Binder mutations against a Chitinophagaceae nucleotidyltransferase

Target sequence: MDIEHPEFLNFLRCAKENKLRYLCIGGYAVNYYGFHRMTEDLDVWIAPTNQNKDCFFNTMLCMGYTESEFEDIKKEDFTTYFMCSLGGRPNVIDVLTILHHSLNFDEAEKNMTIHSLNNSIELKMVSYELLKETKLSSHRPKDLWDISQLEKLRNNR

Starting binder: MRSLSEITPEDEEFVLRQLLENRPEIPVAGSRNPPNPEHDARFFPRESIERVIEIIKDALRRLGIDPSDLPPLVISSYIKRFLRQ

All structures and binding outcomes here are computed predictions, with no experiments behind them.

1. Q: The binder's loop residue Arg32 grazes target Gly64 and Tyr65, and its Asp40 shares a backbone hydrogen bond with target Gly87. Does R32L+D40P damage the interface? A: No, binding likely holds, and the starting design remains the baseline. Leu32 brushes target Glu69, while Pro40 keeps the bond and rests against Gly87. Neither original side chain seems essential.

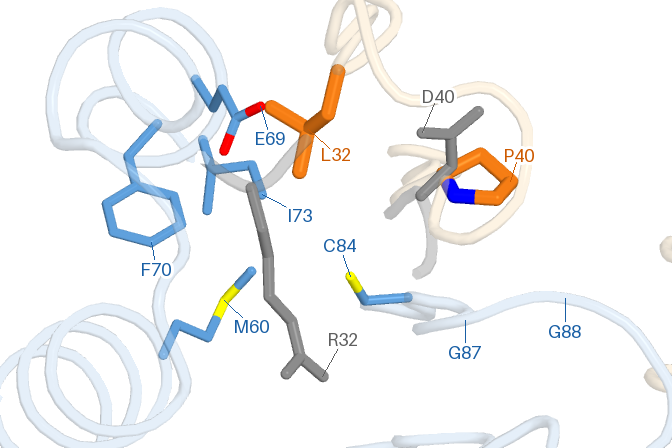
R32L+D40P near target Glu69 and Gly87, with old side chains gray, new ones orange and target residues blue. Dashes in these pictures mark polar contacts in a single prediction; some don't hold up in repeat predictions, and the text doesn't count them.

2. Q: Binder Glu12, in the first helix, lightly touches target Pro141, and binder Arg32 grazes target Gly64 and Tyr65. Is E12P+R32N likely to strengthen binding? A: No, it probably weakens it greatly. The variant has no reliable pose. Proline may disrupt the helix, though neither mutation is tested alone.

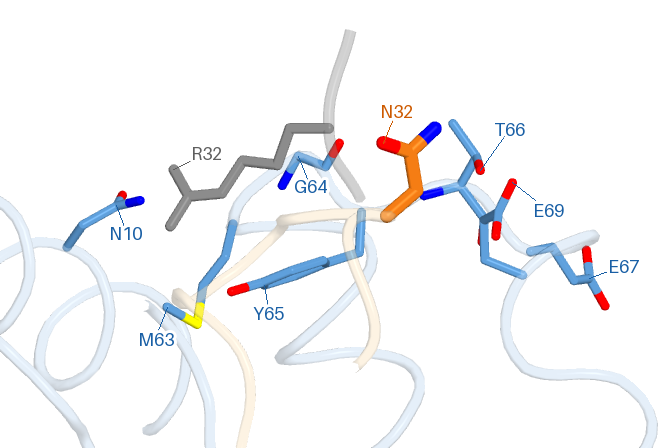
R32N overlaid on the baseline pose, near target Gly64, Tyr65 and Glu69.

3. Q: In the binder's loops, Leu4 has no stable target contact and Gly30 skims target Glu69. Does L4M+G30D gain or lose affinity? A: It loses predicted affinity, and its placement is uncertain. Aspartate might repel Glu69 or restrict a loop that needs glycine's flexibility.

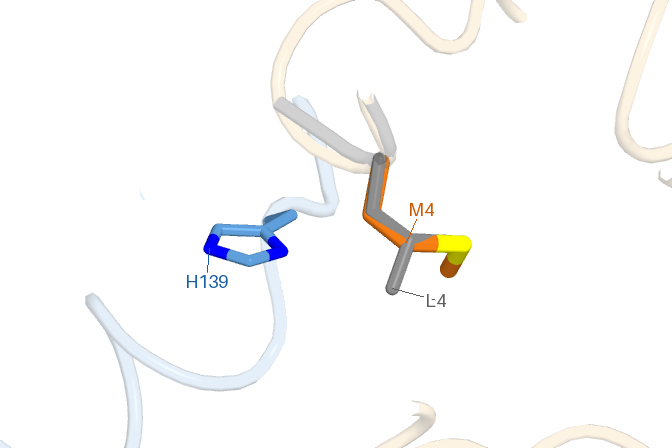
L4M overlaid on the baseline pose, near target His139.

4. Q: Binder Phe43 reaches from a loop to target Met60, Phe70, Ile73, Phe82 and Cys84, while binder Asp69 hydrogen-bonds to target His100. True or false: F43Q+D69E makes a weaker binder. A: True, it is predicted to be far weaker. No convincing complex emerges. Polar glutamine probably suits this hydrophobic patch poorly, although D69E may contribute.

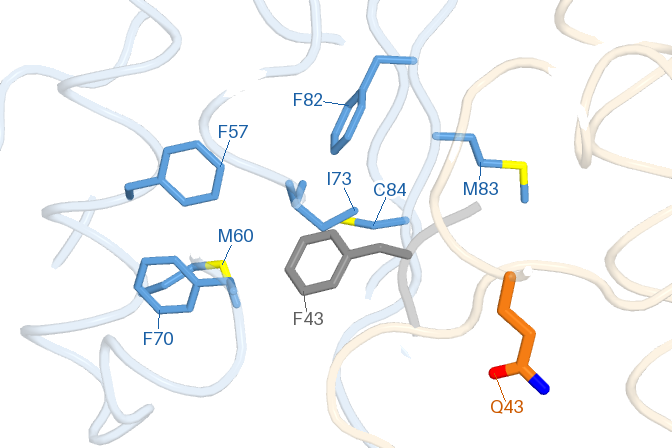
F43Q overlaid on the baseline pose, near target Met60, Phe70 and Phe82.

5. Q: Binder Leu4 makes no lasting contact, and binder His39, also in a loop, has a backbone-mediated hydrogen bond with target Tyr65. Is L4T+H39N likely to make the binder stickier? A: No, likely much less sticky. The variant finds no dependable pose, and the old contacts do not explain why.

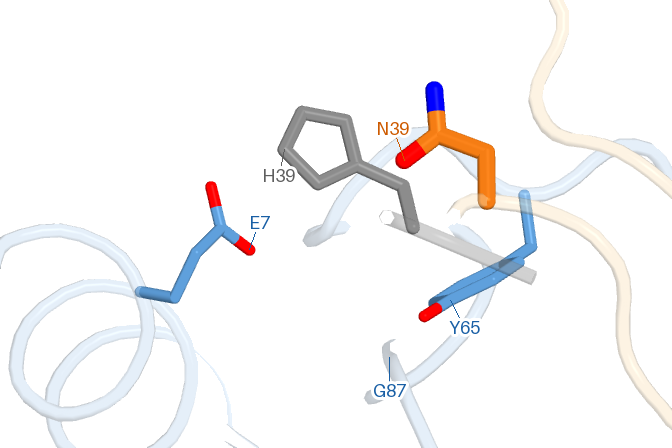
H39N overlaid on the baseline pose, near target Glu7, Tyr65 and Gly87.

6. Q: Binder Arg32 only grazes the target, while the loop residue Ala41 rests on target Tyr65. Does R32I+A41P harm the interface? A: Yes, binding likely suffers. The pose is uncertain. Proline may distort a stretch whose neighboring residues bond to the target through their backbone.

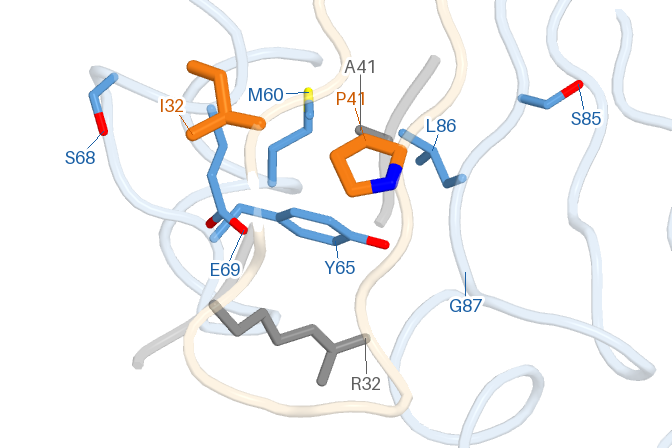
R32I+A41P near target Tyr65, Glu69 and Leu86.

7. Q: Binder Ala41 lies against target Tyr65, and binder Phe43 occupies the hydrophobic patch. Is A41G+F43M likely to strengthen binding? A: No, it probably weakens it. Gly41 merely skims target Ser85, Leu86 and Gly87. Met43 contacts target Asp72, Ile73, Phe82 and Cys84, but not Met60 or Phe70, and binder Asp69 loses its hydrogen bond. Removing a methyl group and a ring plausibly leaves the surface underfilled.

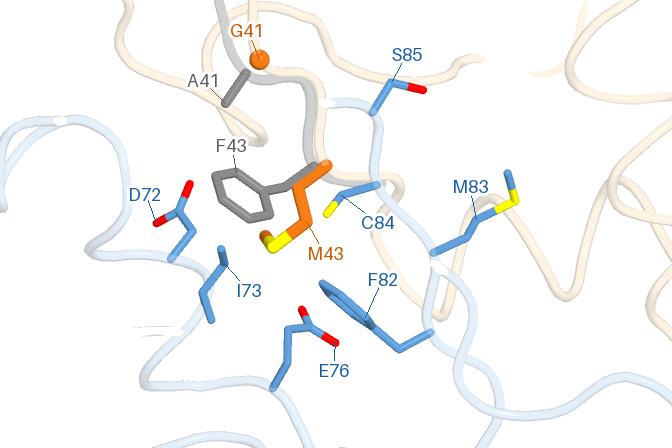
A41G+F43M near target Ile73, Phe82, Cys84 and Ser85.

8. Q: In the binder's third helix, Leu73 touches target Ile25 and Ser77 has no consistent partner. Does L73I+S77H gain or lose affinity? A: It gains substantially in predicted affinity and becomes the baseline. Binder Ile73 contacts target Leu99 and Ser138 and forms a backbone hydrogen bond with Leu99. His77 lies against target Arg140 and hydrogen-bonds to it. Branched isoleucine may seat the helix better while histidine reaches further than serine, but their contributions cannot be separated.

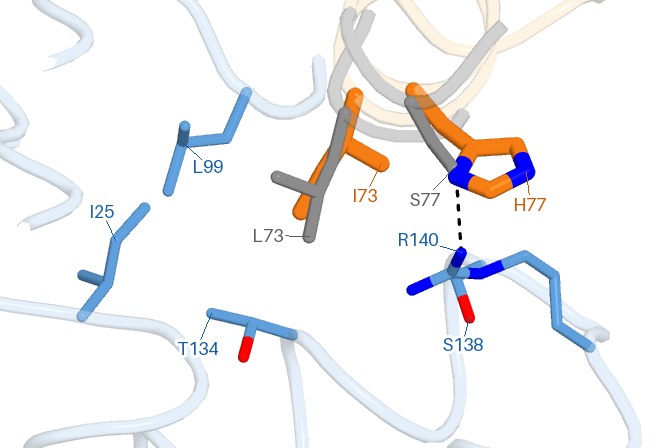
L73I+S77H near target Ile25, Leu99, Ser138 and Arg140.

9. Q: Binder Ile7, in a loop, brushes target Pro141. Binder Arg84, in the third helix, now forms salt bridges with target Asp41 and Asp94 and touches target Arg89 and Val92. True or false: I7K+R84Q weakens binding. A: True, the predicted loss is large. No trustworthy pose remains. Neutral glutamine cannot form those salt bridges, a likely cause, though Lys7 could also matter.

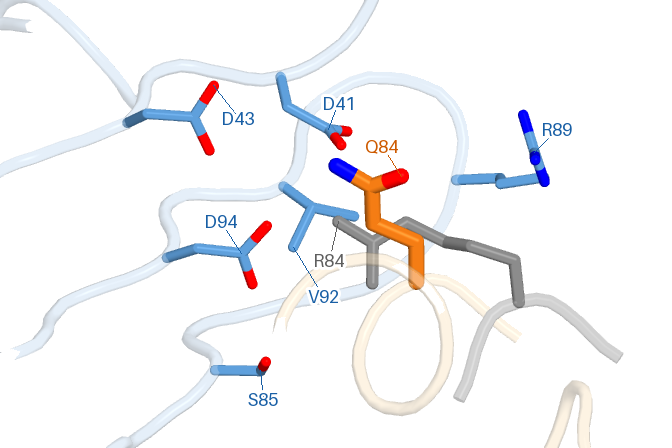
R84Q overlaid on the baseline pose, near target Asp41, Arg89 and Asp94.

10. Q: Binder Glu38, in the interface loop, shares a backbone hydrogen bond with target Gly88, and binder Ala41 rests on target Tyr65. Is E38A+A41I likely to make the binder stickier? A: Yes, likely stickier, and both mutations join the baseline. Ala38 makes only light contact, with binder Pro37 now bonding to Gly88. Ile41 reaches target Met60, Tyr65, Phe70, Ile73 and Leu86, suggesting that it fills hydrophobic space alanine left empty.

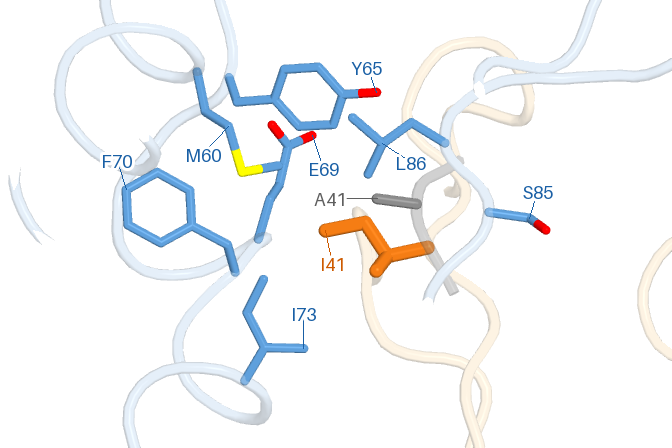
A41I near target Met60, Tyr65, Phe70 and Leu86.

11. Q: Binder Asp40 bonds through its backbone to target Gly87, and binder Phe43 now contacts target Asp72, Ile73, Glu76, Phe82 and Cys84. Does D40A+F43Y damage the interface? A: No, it likely benefits binding, and this variant becomes the baseline. Ala40 keeps the bond and settles against Gly87. Tyr43 retains the ring's contacts except Asp72, and binder Ala38 gains a hydrogen bond with target Tyr65. Shedding a negative charge near an acidic surface may help, as may tyrosine's polar tip, but neither change is isolated.

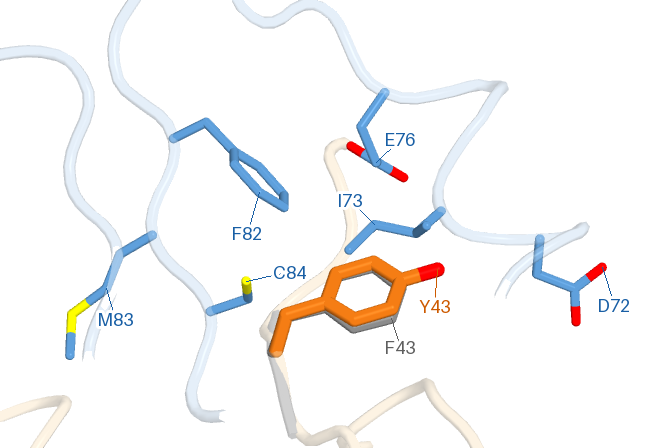
F43Y near target Ile73, Glu76, Phe82 and Cys84.

12. Q: Binder Ile41 nestles among target Met60, Tyr65, Phe70 and Leu86, while binder Ile73 contacts target Leu99 and Ser138. Is I41E+I73A likely to strengthen binding? A: No, it probably weakens it sharply. Glu41 only skims the pocket, and nearby loop hydrogen bonds disappear. Ala73 keeps the backbone bond to Leu99 but loses the packing. A charge in a greasy pocket and a shortened side chain could both be costly.

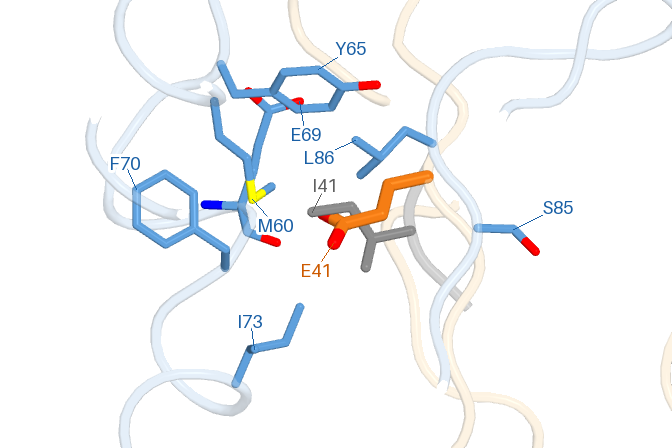
I41E near target Met60, Tyr65, Phe70 and Leu86.

13. Q: Binder Ile41 fills that pocket, and Lys80, in the binder's third helix, touches target Met83 and forms salt bridges with target Asp41, Asp43 and Asp94. Does I41E+K80R gain or lose affinity? A: It loses a great deal of predicted affinity. Arg80 keeps the bridges to Asp43 and Asp94 but loses Asp41, and Glu41 again packs poorly. Two large losses sharing I41E point toward the glutamate, without clearing its partners.

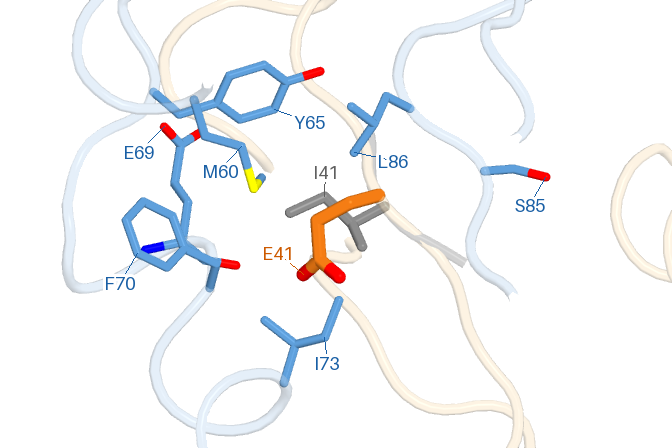
I41E near target Glu69, Phe70, Ile73 and Leu86.

14. Q: Binder Tyr43 lies against target Ile73, Glu76, Phe82 and Cys84, and the loop residue Pro45 grazes Glu76. True or false: Y43E+P45F makes a weaker binder. A: True, it is expected to be much weaker. Glu43 hydrogen-bonds to the backbone of target Ile73, but abandons Phe82 and Cys84 and sits near the like-charged target Asp72. Phe45 touches Asp72. Lost aromatic packing and repulsion probably outweigh the new contacts.

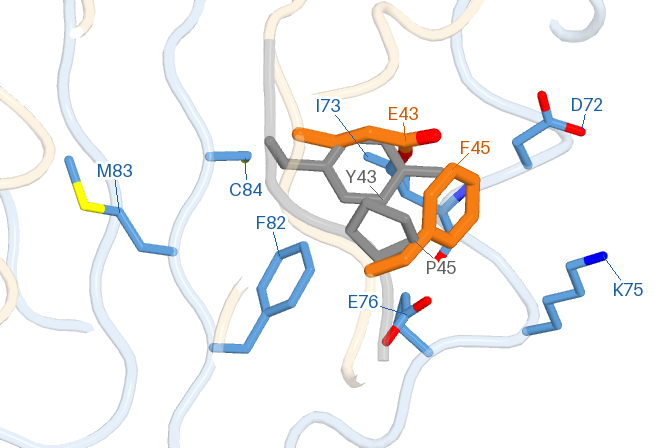
Y43E+P45F near target Asp72, Ile73, Glu76 and Phe82.

15. Q: Binder Ile41 contacts target Met60, Tyr65, Phe70 and Leu86, and binder Pro45 brushes target Glu76. Is I41L+P45V likely to make the binder stickier? A: No, likely less sticky. Leu41 trades Tyr65 and Leu86 for target Ile73 and Cys84, while Val45 still just brushes Glu76. Hydrogen bonds rearrange, with binder Pro37 and Ala38 losing theirs. Side-chain shape may matter at position 41, or losing proline may loosen the loop.

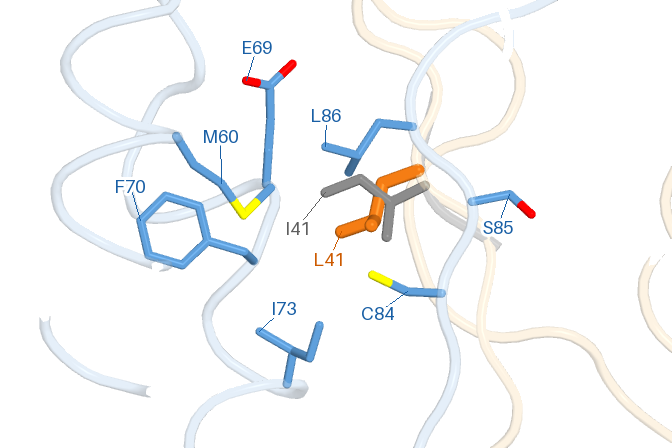
I41L near target Met60, Phe70, Ile73 and Cys84.

The best design is variant 11, carrying E38A+D40A+A41I+F43Y+L73I+S77H, and it is predicted to bind far better than the start.

Final binder: MRSLSEITPEDEEFVLRQLLENRPEIPVAGSRNPPNPAHAIRYFPRESIERVIEIIKDALRRLGIDPSDLPPIVISHYIKRFLRQ

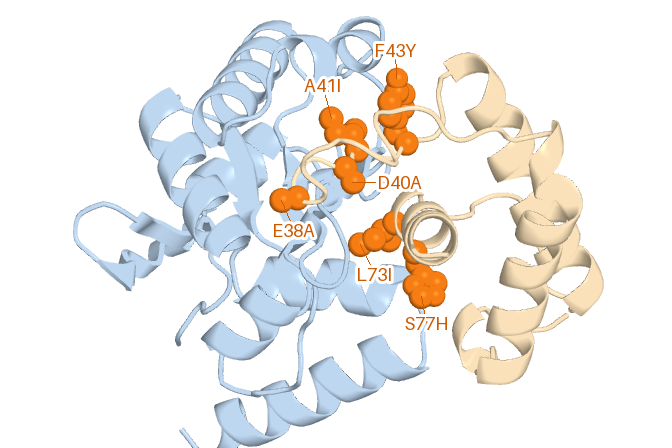
The final complex, with the target pale blue, the binder pale orange and side chains that differ from the start as orange spheres.

The predictions favor a binder that holds this target with a loop and a helix. In the loop, they favor isoleucine at position 41, against target Met60, Tyr65, Phe70 and Leu86, and an aromatic ring at 43, against target Ile73, Phe82 and Cys84. Binder positions 37, 40 and 42 supply backbone hydrogen bonds to target Gly88, Gly87 and Ser85, and alanine suits 38 and 40.

In the third helix, they favor isoleucine at 73 beside target Leu99, histidine at 77 beside target Arg140, and positively charged Lys80 and Arg84 facing the target's aspartates.

They disfavor glutamate, glycine or proline at binder position 41, nonaromatic residues at 43, alanine at 73 and loss of the charge at 84. Every mutation comes paired with another, so these individual preferences remain inferences.